# A nanobody against the strands and loops of a DUF1508 domain

A lysine stands on one strand of the target, a DUF1508 domain-containing protein from Oceanospirillales. It offers a positive charge in a site otherwise marked by acidic side chains, leucines and a glycine loop. The binder is a nanobody, numbered sequentially along its chain, as is the target. Every structure and binding effect described here is predicted by computer, and none is measured.

Target sequence: MPFTFEISPAEQGLQHFRLLDGQGNTLILGGEYETKELTESVIQKVRVGSMMSQFIAKCATPDGGMFFVIKDESGTVLAKSELFENEMDFNNTLHKVRESACIAQISYS

Starting nanobody: QVQLVESGGGLVQAGGSLRLSCAASGFGNRILSMAWYRQAPGKEREWVAAIRASDGSTKYADSVKGRFTISRDNAKNTVYLQMNSLKPEDTAVYYCYVLTFDDYWGQGTQVTVSA

Folding the sequences together gives this model.
């Protein structure tokens, strides 16, 4: 039911995060970071950026898929959403992320 | 580190078939989409087919619908492009593409279809 940021190991001792829905599906994918602490700090920027439309951009793929990104103040992409086939699913998910990411708790795997 | 390795290209007569493979290693569960692009000499790189990681849904460029099939083996993180009823117009370097947080391109594999 609630959205959760999951921090998990990546290759070479790095850490990465995802925002998951209540069914465990990936809604947002983050990068790779050297430590859990750095990963947590990026998640905090994503929480803030998710509430601010100027930090969110809509993107398209050549096959007609669409996704959104969340950026920091300098324009660096912090997170990339899953792909959507239609505008309704895109808008519904973006709306939920904007309302829920800021309060989503962190879990570790 | 992450790697994309394409294989399966070659020379084939029109009407023939080839199967391309792209092995993606080092990505874990972080892939959003895998796709094939192609670039013929003197032309822009163009999208051919894509498969979404979340639900396995597929899409194809109009020029290849009904002839090409994209599929994925999730256990191996490998995407395939089955190319049937090949035409000389399909001659190109075929590139594997993986969409994650970053975009990743393979080195390409040549497909040549002779009349």
């Amino acid at each position: 039911m609630p959205f959760t940021f999951e921090i998990s190991p990546a290759e070479q001792g790095l850490q990465h995060f995802r925002l998951l829905d209540g069914q465990g599906n990936t809604l947002i994918l983050g990068g790779e970071y050297e430590t859990k602490e750095l990963t947590e700090s990026v998640i905090q920027k994503v929480r803030v950026g998710s509430m601010m439309s100027q930090f969110i951009a809509k993107c398209a793929t050549p096959d007609g898929g669409m996704f959104f990104v969340i950026k920091d103040e300098s324009g660096t992409v912090l997170a990339k959403s899953e792909l959507f086939e239609n505008e309704m699913d895109f808008n519904n998910t973006l709306h939920k992320v904007r309302e829920s990411a800021c309060i989503a708790q962190i879990s570790y795997s | 580190q992450v790697q994309l390795v394409e294989s399966g290209g070659g020379l084939v007569q029109a009407g023939g078939s080839l199967r391309l493979s792209c092995a993606a290693s080092g990505f874990g569960n972080r892939i959003l989409s895998m796709a094939w692009y192609r670039q013929a000499p003197g032309k822009e790189r163009e999208w051919v087919a894509a498969i979404r990681a979340s639900d396995g849904s597929t899409k194809y460029a109009d020029s290849v619908k009904g002839r090409f099939t994209i599929s994925r083996d999730n256990a191996k993180n490998t995407v395939y492009l089955q190319m049937n009823s090949l035409k000389p117009e399909d001659t190109a370097v075929y590139y594997c593409y993986v969409l994650t947080f970053d975009d990743y391109w393979g080195q390409g594999t040549q497909v040549t279809v002779s009349a």

The nanobody reaches the site mainly through its binding loops, CDR1, CDR2 and CDR3. Each variant is made from the baseline, the best design so far, and compared with it. All edits are in the nanobody.

## Where CDR2 and CDR3 meet the target

The modelled interface after Arg52Gly is plausibly much less stable. In the baseline, Arg52 of CDR2 lies against target Leu83 and forms a salt bridge with Glu85. Glycine supplies neither the long aliphatic stem nor the charge, which may be why the variant finds no reliable binding position.

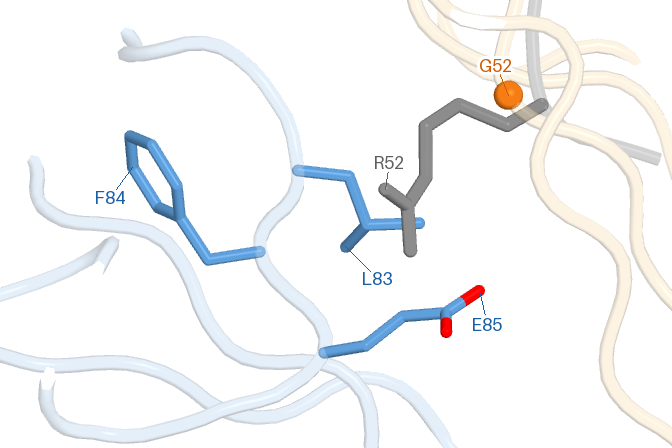
Arg52Gly beside target Leu83, Phe84 and Glu85, with the old side chain in gray, the new one in orange and target residues in blue. Throughout, dashed lines are the polar contacts of just the one model drawn; the text goes by what most predictions agree on, which may be fewer bonds.

Asn29Trp/Arg30Asn/Arg52Leu/Phe101Ser is predicted to bind far more loosely than the baseline. Nanobody Asn29 only grazes the target, but the other edits remove Arg30's salt bridge to target Glu32, Arg52's to Glu85, and the Phe101 ring that rests on the glycine loop. No dependable complex emerges, and the loss cannot be assigned to any one edit.

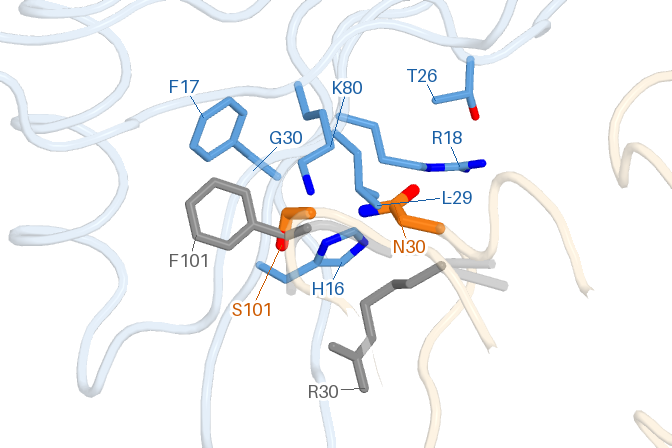
Phe101Ser and Arg30Asn, laid onto the earlier pose, near target His16, Leu29, Gly30 and Lys80.

After Phe101Trp, the computed affinity is much lower. Phe101 in CDR3 nestles among target Leu29, Gly30, Gly31, Val77, Leu78 and Ala79, while its backbone hydrogen-bonds to Lys80, the strand lysine. Glycines let a flat ring approach the main chain closely. Tryptophan is also aromatic, yet yields no trustworthy complex, suggesting that the space is too tight for its larger ring system.

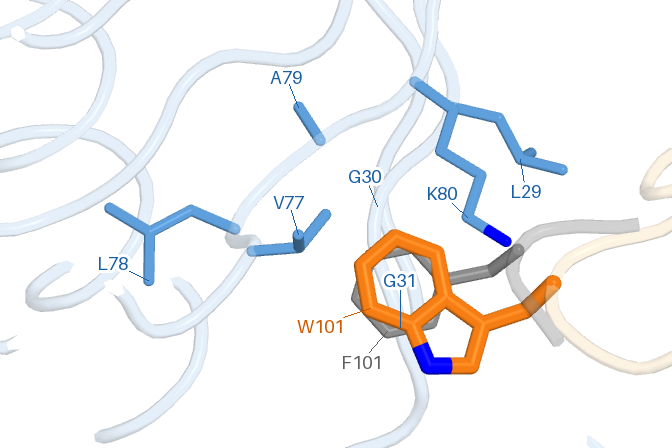
Phe101Trp among target Leu29, Gly30, Gly31 and Val77 to Lys80.

## The CDR1 face and its neighbours

Predicted affinity for the Leu32Ile variant falls steeply. Leu32 of CDR1 touches target Leu29 and Glu82, and with isoleucine the model cannot settle on a placement. The isomers are similarly hydrophobic, so shape is the likely issue: isoleucine branches next to the backbone and may crowd the loop or fall short of its partners.

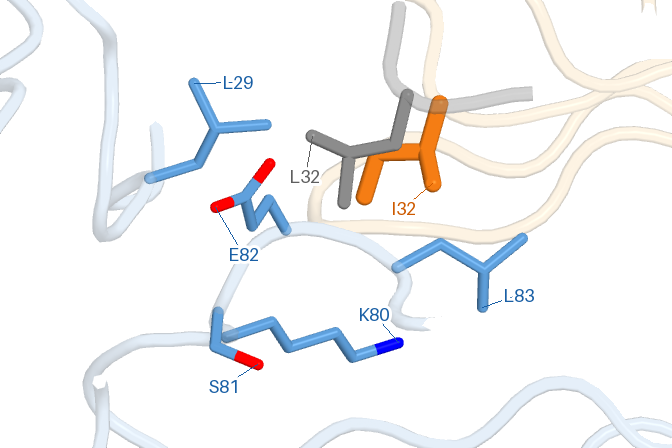
Leu32Ile near target Leu29, Glu82 and Leu83.

The interface after Ser33Trp is computed to be about as stable as before. Ser33 in CDR1 only brushes target Leu83, whereas tryptophan covers Thr61, Pro62, Asp63 and Leu83 and hydrogen-bonds to Asp63. Meanwhile, nanobody Leu99 loses its contact with Leu83, which may offset the gain. There is room for a large ring here, but the baseline keeps serine.

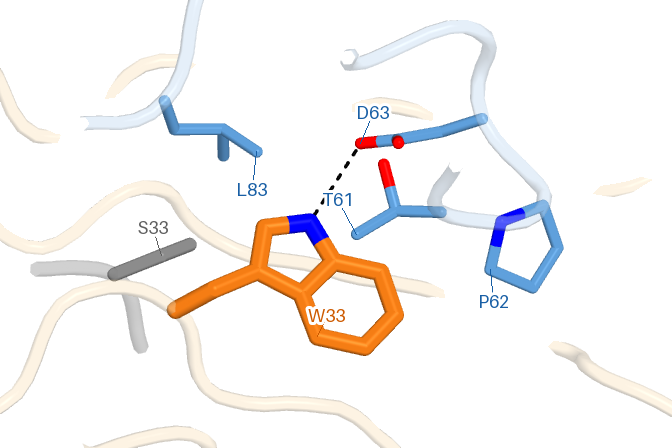
Ser33Trp beside target Thr61, Pro62, Asp63 and Leu83.

Leu32Asp is expected to bind far more weakly than the baseline. It puts a carboxylate where leucine meets the target's nonpolar Leu29 and acidic Glu82, and no clear binding arrangement remains. Burying a charge beside a like charge is probably costly. Taken with the isoleucine result, this suggests that the position selects for both shape and hydrophobicity.

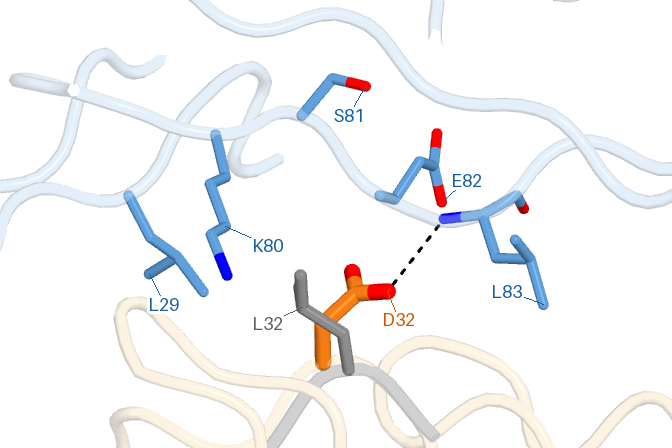
Leu32Asp near target Leu29, Glu82 and Leu83.

After Gly28Ala, the predicted affinity is higher. Gly28 in CDR1 has no lasting contact, while the added methyl group rests on target Ala10. Its neighbours also rearrange. Nanobody Asn29 gains a hydrogen bond to the backbone of target Gly30, and nanobody Arg30 leaves His16 and Glu32 for target Thr26 and Glu82. Alanine restricts the backbone more than glycine, so it may favor a better-fitting loop shape. This variant becomes the baseline.

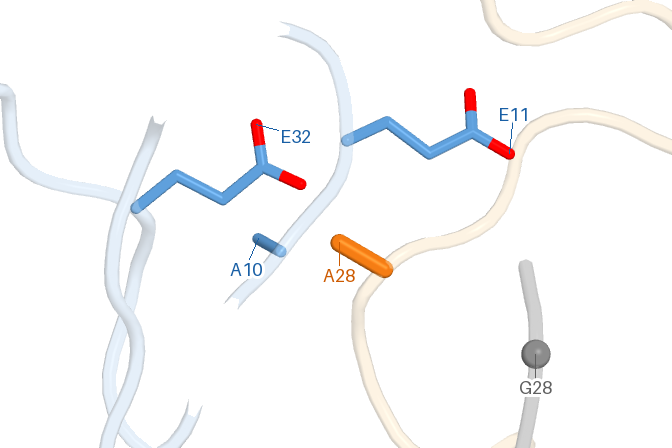
Gly28Ala near target Ala10, Glu11 and Glu32, with the old binder laid onto the new pose.

Predicted affinity for the Lys59Leu variant drops sharply. Lys59 of CDR2 lies against target Asp63, hydrogen-bonds to its backbone and pairs with Glu85. With leucine, the binding position becomes uncertain. A purely nonpolar side chain is probably a poor neighbour for this acidic patch.

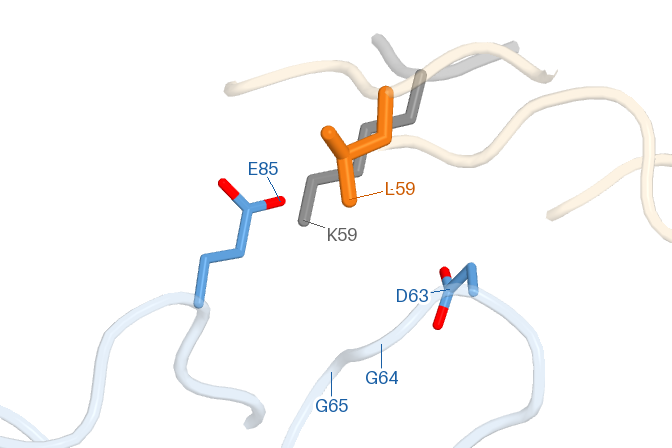
Lys59Leu near target Asp63, Gly64, Gly65 and Glu85.

The modelled interface after Asn29Met/Ser33Arg/Thr100Met/Phe101Ile is much less stable, with no credible arrangement of the partners. Methionine cannot reproduce Asn29's polar link to target Gly30, and isoleucine lacks Phe101's flat face. Ser33 has little contact to lose, and Thr100 bonds to Lys80 through its backbone, which methionine could in principle also do. The separate effects remain unresolved.

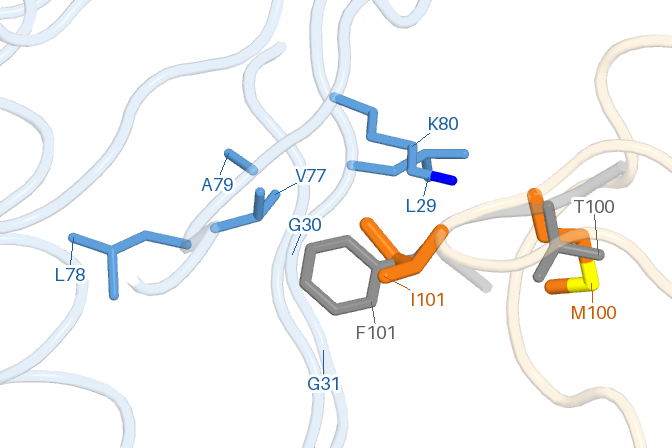
Phe101Ile and Thr100Met near target Leu29, Gly30, Gly31 and Val77 to Lys80.

Asn29Leu is predicted to be a far looser binder than the baseline. Leucine is close to asparagine in size but has no amide with which to hydrogen-bond to the backbone of target Gly30. The variant has no well-defined complex, so that small polar link, or the CDR1 shape that goes with it, appears important.

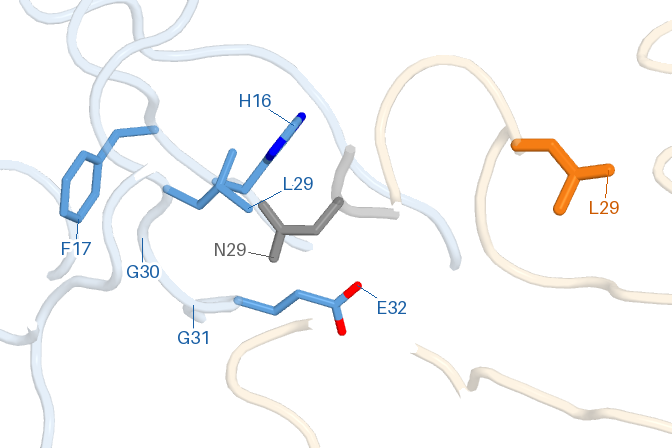
Asn29Leu, laid onto the earlier pose, near target His16, Leu29, Gly30 and Glu32.

After Arg30Ser, the computed affinity is much lower. Nanobody Arg30 stretches across target Thr26 and Leu29 and forms a salt bridge with Glu82, although it also comes close to the like charge of Arg18. Serine would relieve that repulsion, but gives no reliable placement. The arginine's reach and ion pair seem to outweigh its awkward neighbour.

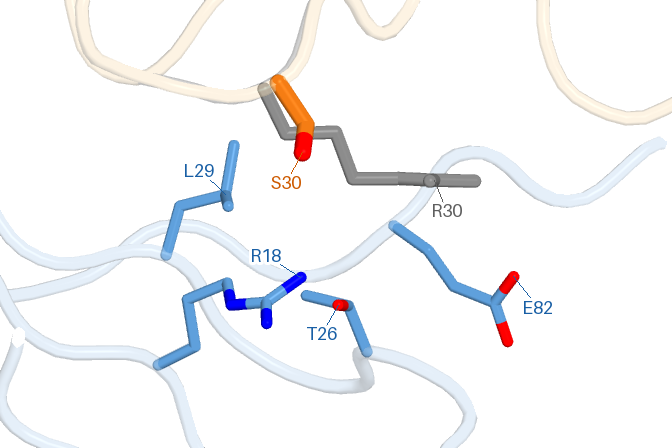
Arg30Ser near target Arg18, Thr26, Leu29 and Glu82.

Predicted affinity for the Gly26His/Arg30Tyr/Leu32Asn/Lys59Asp variant goes down steeply, and the complex is left undefined. Gly26 only skims target Glu11. The other edits remove the ion pair with Glu82, make the side chain against target Leu29 and Leu83 polar, and place an acid beside Asp63 and Glu85. Any of the changes could contribute.

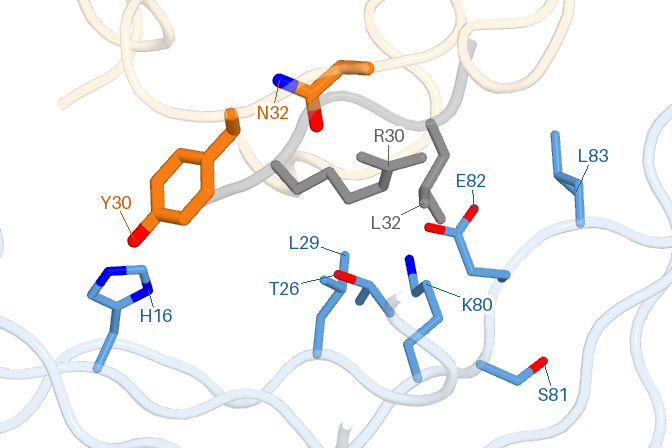
Arg30Tyr and Leu32Asn, laid onto the earlier pose, near target Thr26, Leu29, Glu82 and Leu83.

The interface after Gly26Asp is computed to be much less stable. Here the complex can still be read: the new CDR1 carboxylate sits close to target Glu11. Nanobody Ala28 loses Ala10, Asn29 trades its bond to target Gly30 for contact with Arg18, and Arg30 leaves target Thr26 and returns to His16 and Glu32. Charge repulsion, perhaps with the loss of glycine's flexibility, seems to undo the arrangement that came with Gly28Ala.

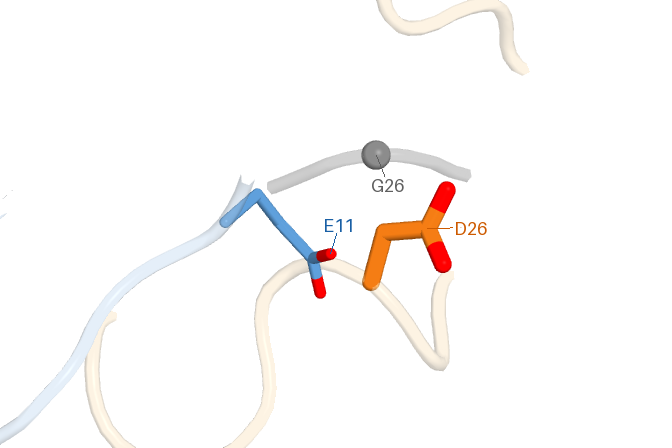
Gly26Asp beside target Glu11.

## The glycine loop and the acidic patch

Asp102Tyr is predicted to bind more tightly than the baseline. Asp102 in CDR3 makes only glancing contact with Lys80. Tyrosine instead lies on target Gly31 and hydrogen-bonds to the backbone of Glu32, while nanobody Ala28 gains contact with Glu11. A flat ring with a polar tip plausibly suits this exposed stretch of main chain. The edit is carried forward into the baseline.

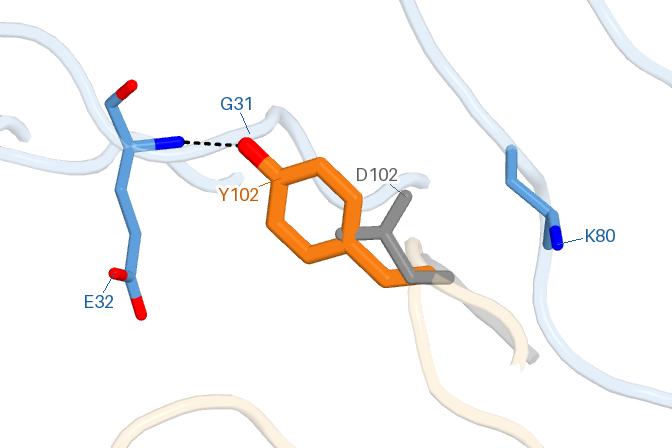
Asp102Tyr near target Gly31, Glu32 and Lys80.

After Asp55Gly, the expected affinity is about the same. Neither residue at this CDR2 position keeps a contact with the target, so removing the charge apparently matters little. The baseline stays unchanged.

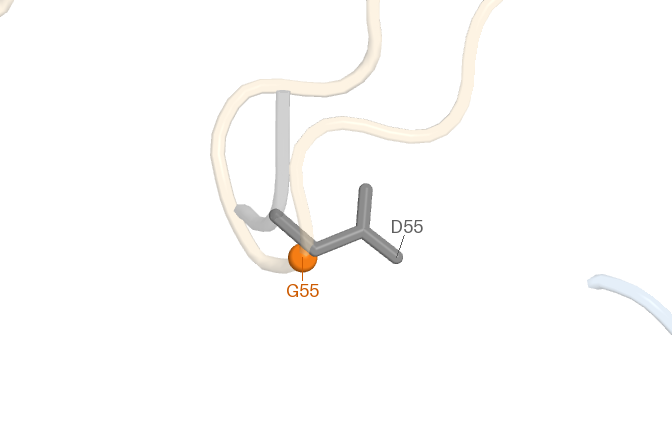
Asp55Gly, with no target residue close enough to be drawn.

Predicted affinity for the Tyr102Arg variant goes down. Arginine gives up the contact with target Gly31 and the bond to the Glu32 backbone, and merely grazes Lys80, as aspartate did. Nanobody Arg30 is no longer close to Arg18, but that does not compensate. Since both charges fare worse than tyrosine, fit against the loop probably matters more here than charge.

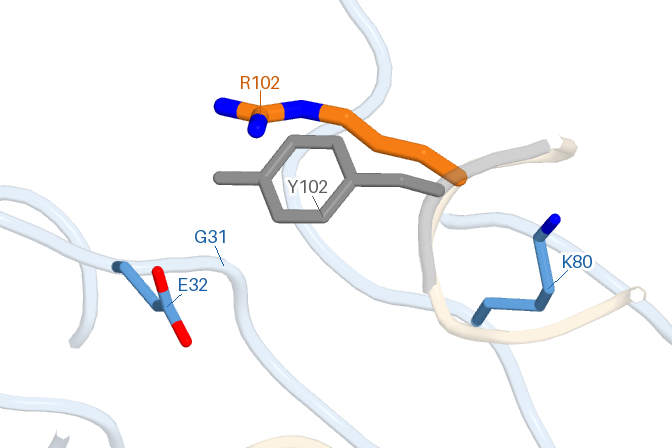
Tyr102Arg near target Gly31, Glu32 and Lys80.

The modelled interface after Leu32Phe/Ala50Asp/Arg52Lys/Phe101Lys is far less stable, and no convincing complex forms. Phenylalanine adds bulk against target Leu29, Glu82 and Leu83, and Ala50 in CDR2 becomes an acid next to Asp63. Lysine at 52 keeps the charge but lacks the broad guanidinium group that bridges Asp63 and Glu85, while lysine at 101 brings charge into a largely nonpolar site. These are all possible liabilities, and none is tested alone.

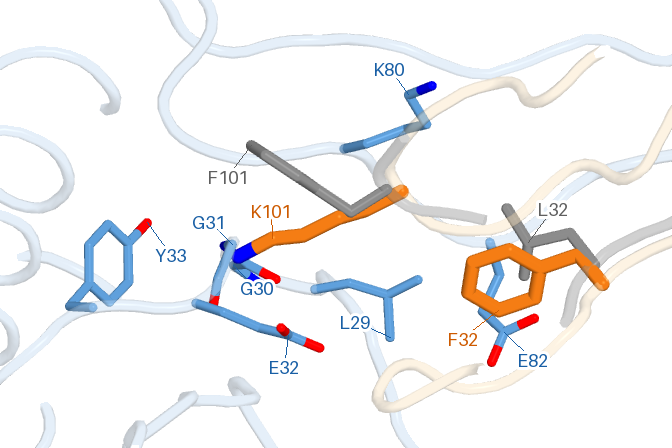
Phe101Lys and Leu32Phe, laid onto the earlier pose, near target Leu29, Gly30, Gly31, Lys80 and Glu82.

Ser33Tyr/Ala53Val/Asp55Gly/Lys59His is predicted to bind more tightly than the baseline. Where serine only brushed Leu83, nanobody Tyr33 covers target Thr61, Asp63 and Leu83 and hydrogen-bonds to Asp63. Val53 in CDR2 makes no persistent contact, and Gly55 just reaches Glu85. His59 stays against Asp63 without lysine's salt bridge to Glu85, so that ion pair is dispensable in this setting.

Nearby, Arg52 gains contact with target Gly65 and a bond to the Asp63 backbone, and nanobody Ser57 hydrogen-bonds to Glu85. Ala28 loses Glu11, Leu32 loses Leu83, and framework Tyr37 loses Pro62. It is tempting to credit Tyr33, but tryptophan made similar contacts for no net gain, so the improvement belongs to the set. The whole set is carried forward.

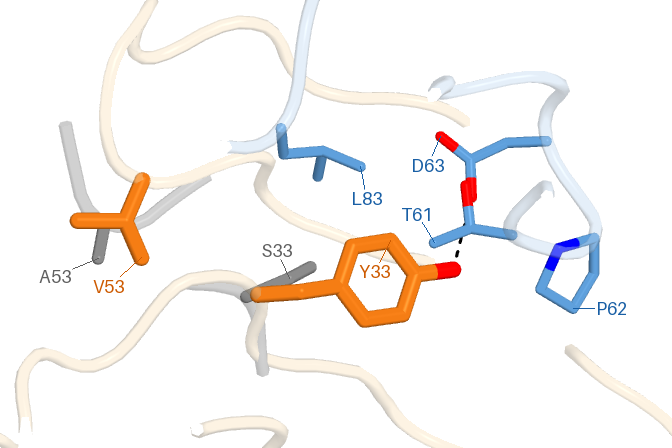
Ser33Tyr and Ala53Val, shown with target Thr61, Pro62, Asp63 and Leu83.

## The assembled interface

The best design overall carries Gly28Ala/Ser33Tyr/Ala53Val/Asp55Gly/Lys59His/Asp102Tyr. Its interface is modelled with confidence, and it is predicted to bind far better than the starting nanobody.

Final nanobody: QVQLVESGGGLVQAGGSLRLSCAASGFANRILYMAWYRQAPGKEREWVAAIRVSGGSTHYADSVKGRFTISRDNAKNTVYLQMNSLKPEDTAVYYCYVLTFYDYWGQGTQVTVSA

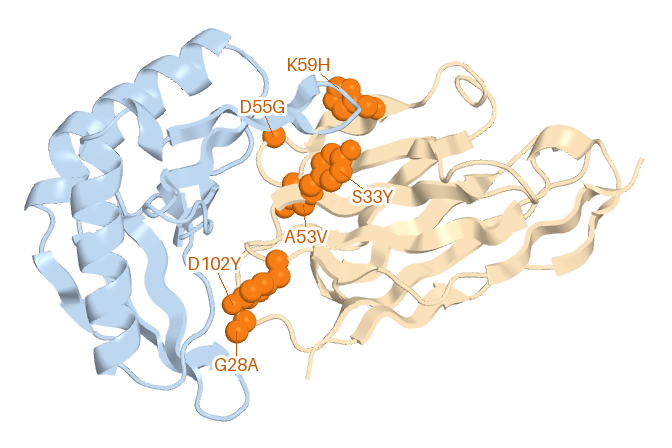
The whole final complex, with the target in pale blue, the binder in pale orange and side chains that differ from the start as orange spheres.

## What the target asks of a binder

In CDR3, the predictions favor phenylalanine at 101, fitted between the target's glycine loop and Val77 to Ala79, and tyrosine at 102 along target Gly31 and Glu32. The target's Lys80 is held by the backbone of Phe101 and a salt bridge from nanobody Asp103, a position left untested.

In CDR1, they favor alanine at 28 against target Ala10, asparagine at 29 for the backbone bond, arginine at 30 to reach Glu82, and leucine at 32 against target Leu29. Around the acidic Asp63 and Glu85, they favor arginine at 52 and a polar partner such as lysine or histidine at 59. Position 33 accepts a hydrogen-bonding aromatic ring, though its own benefit is unproven.

The predictions argue against an acid at binder position 26 or 32, leucine in place of the polar residues at 29 and 59, and drastic shortening of Arg30 or Arg52. Even apparently conservative edits, isoleucine at 32 and tryptophan at 101, fare badly. The gains come with edits at loosely engaged positions, while the closely fitted residues stay as they are.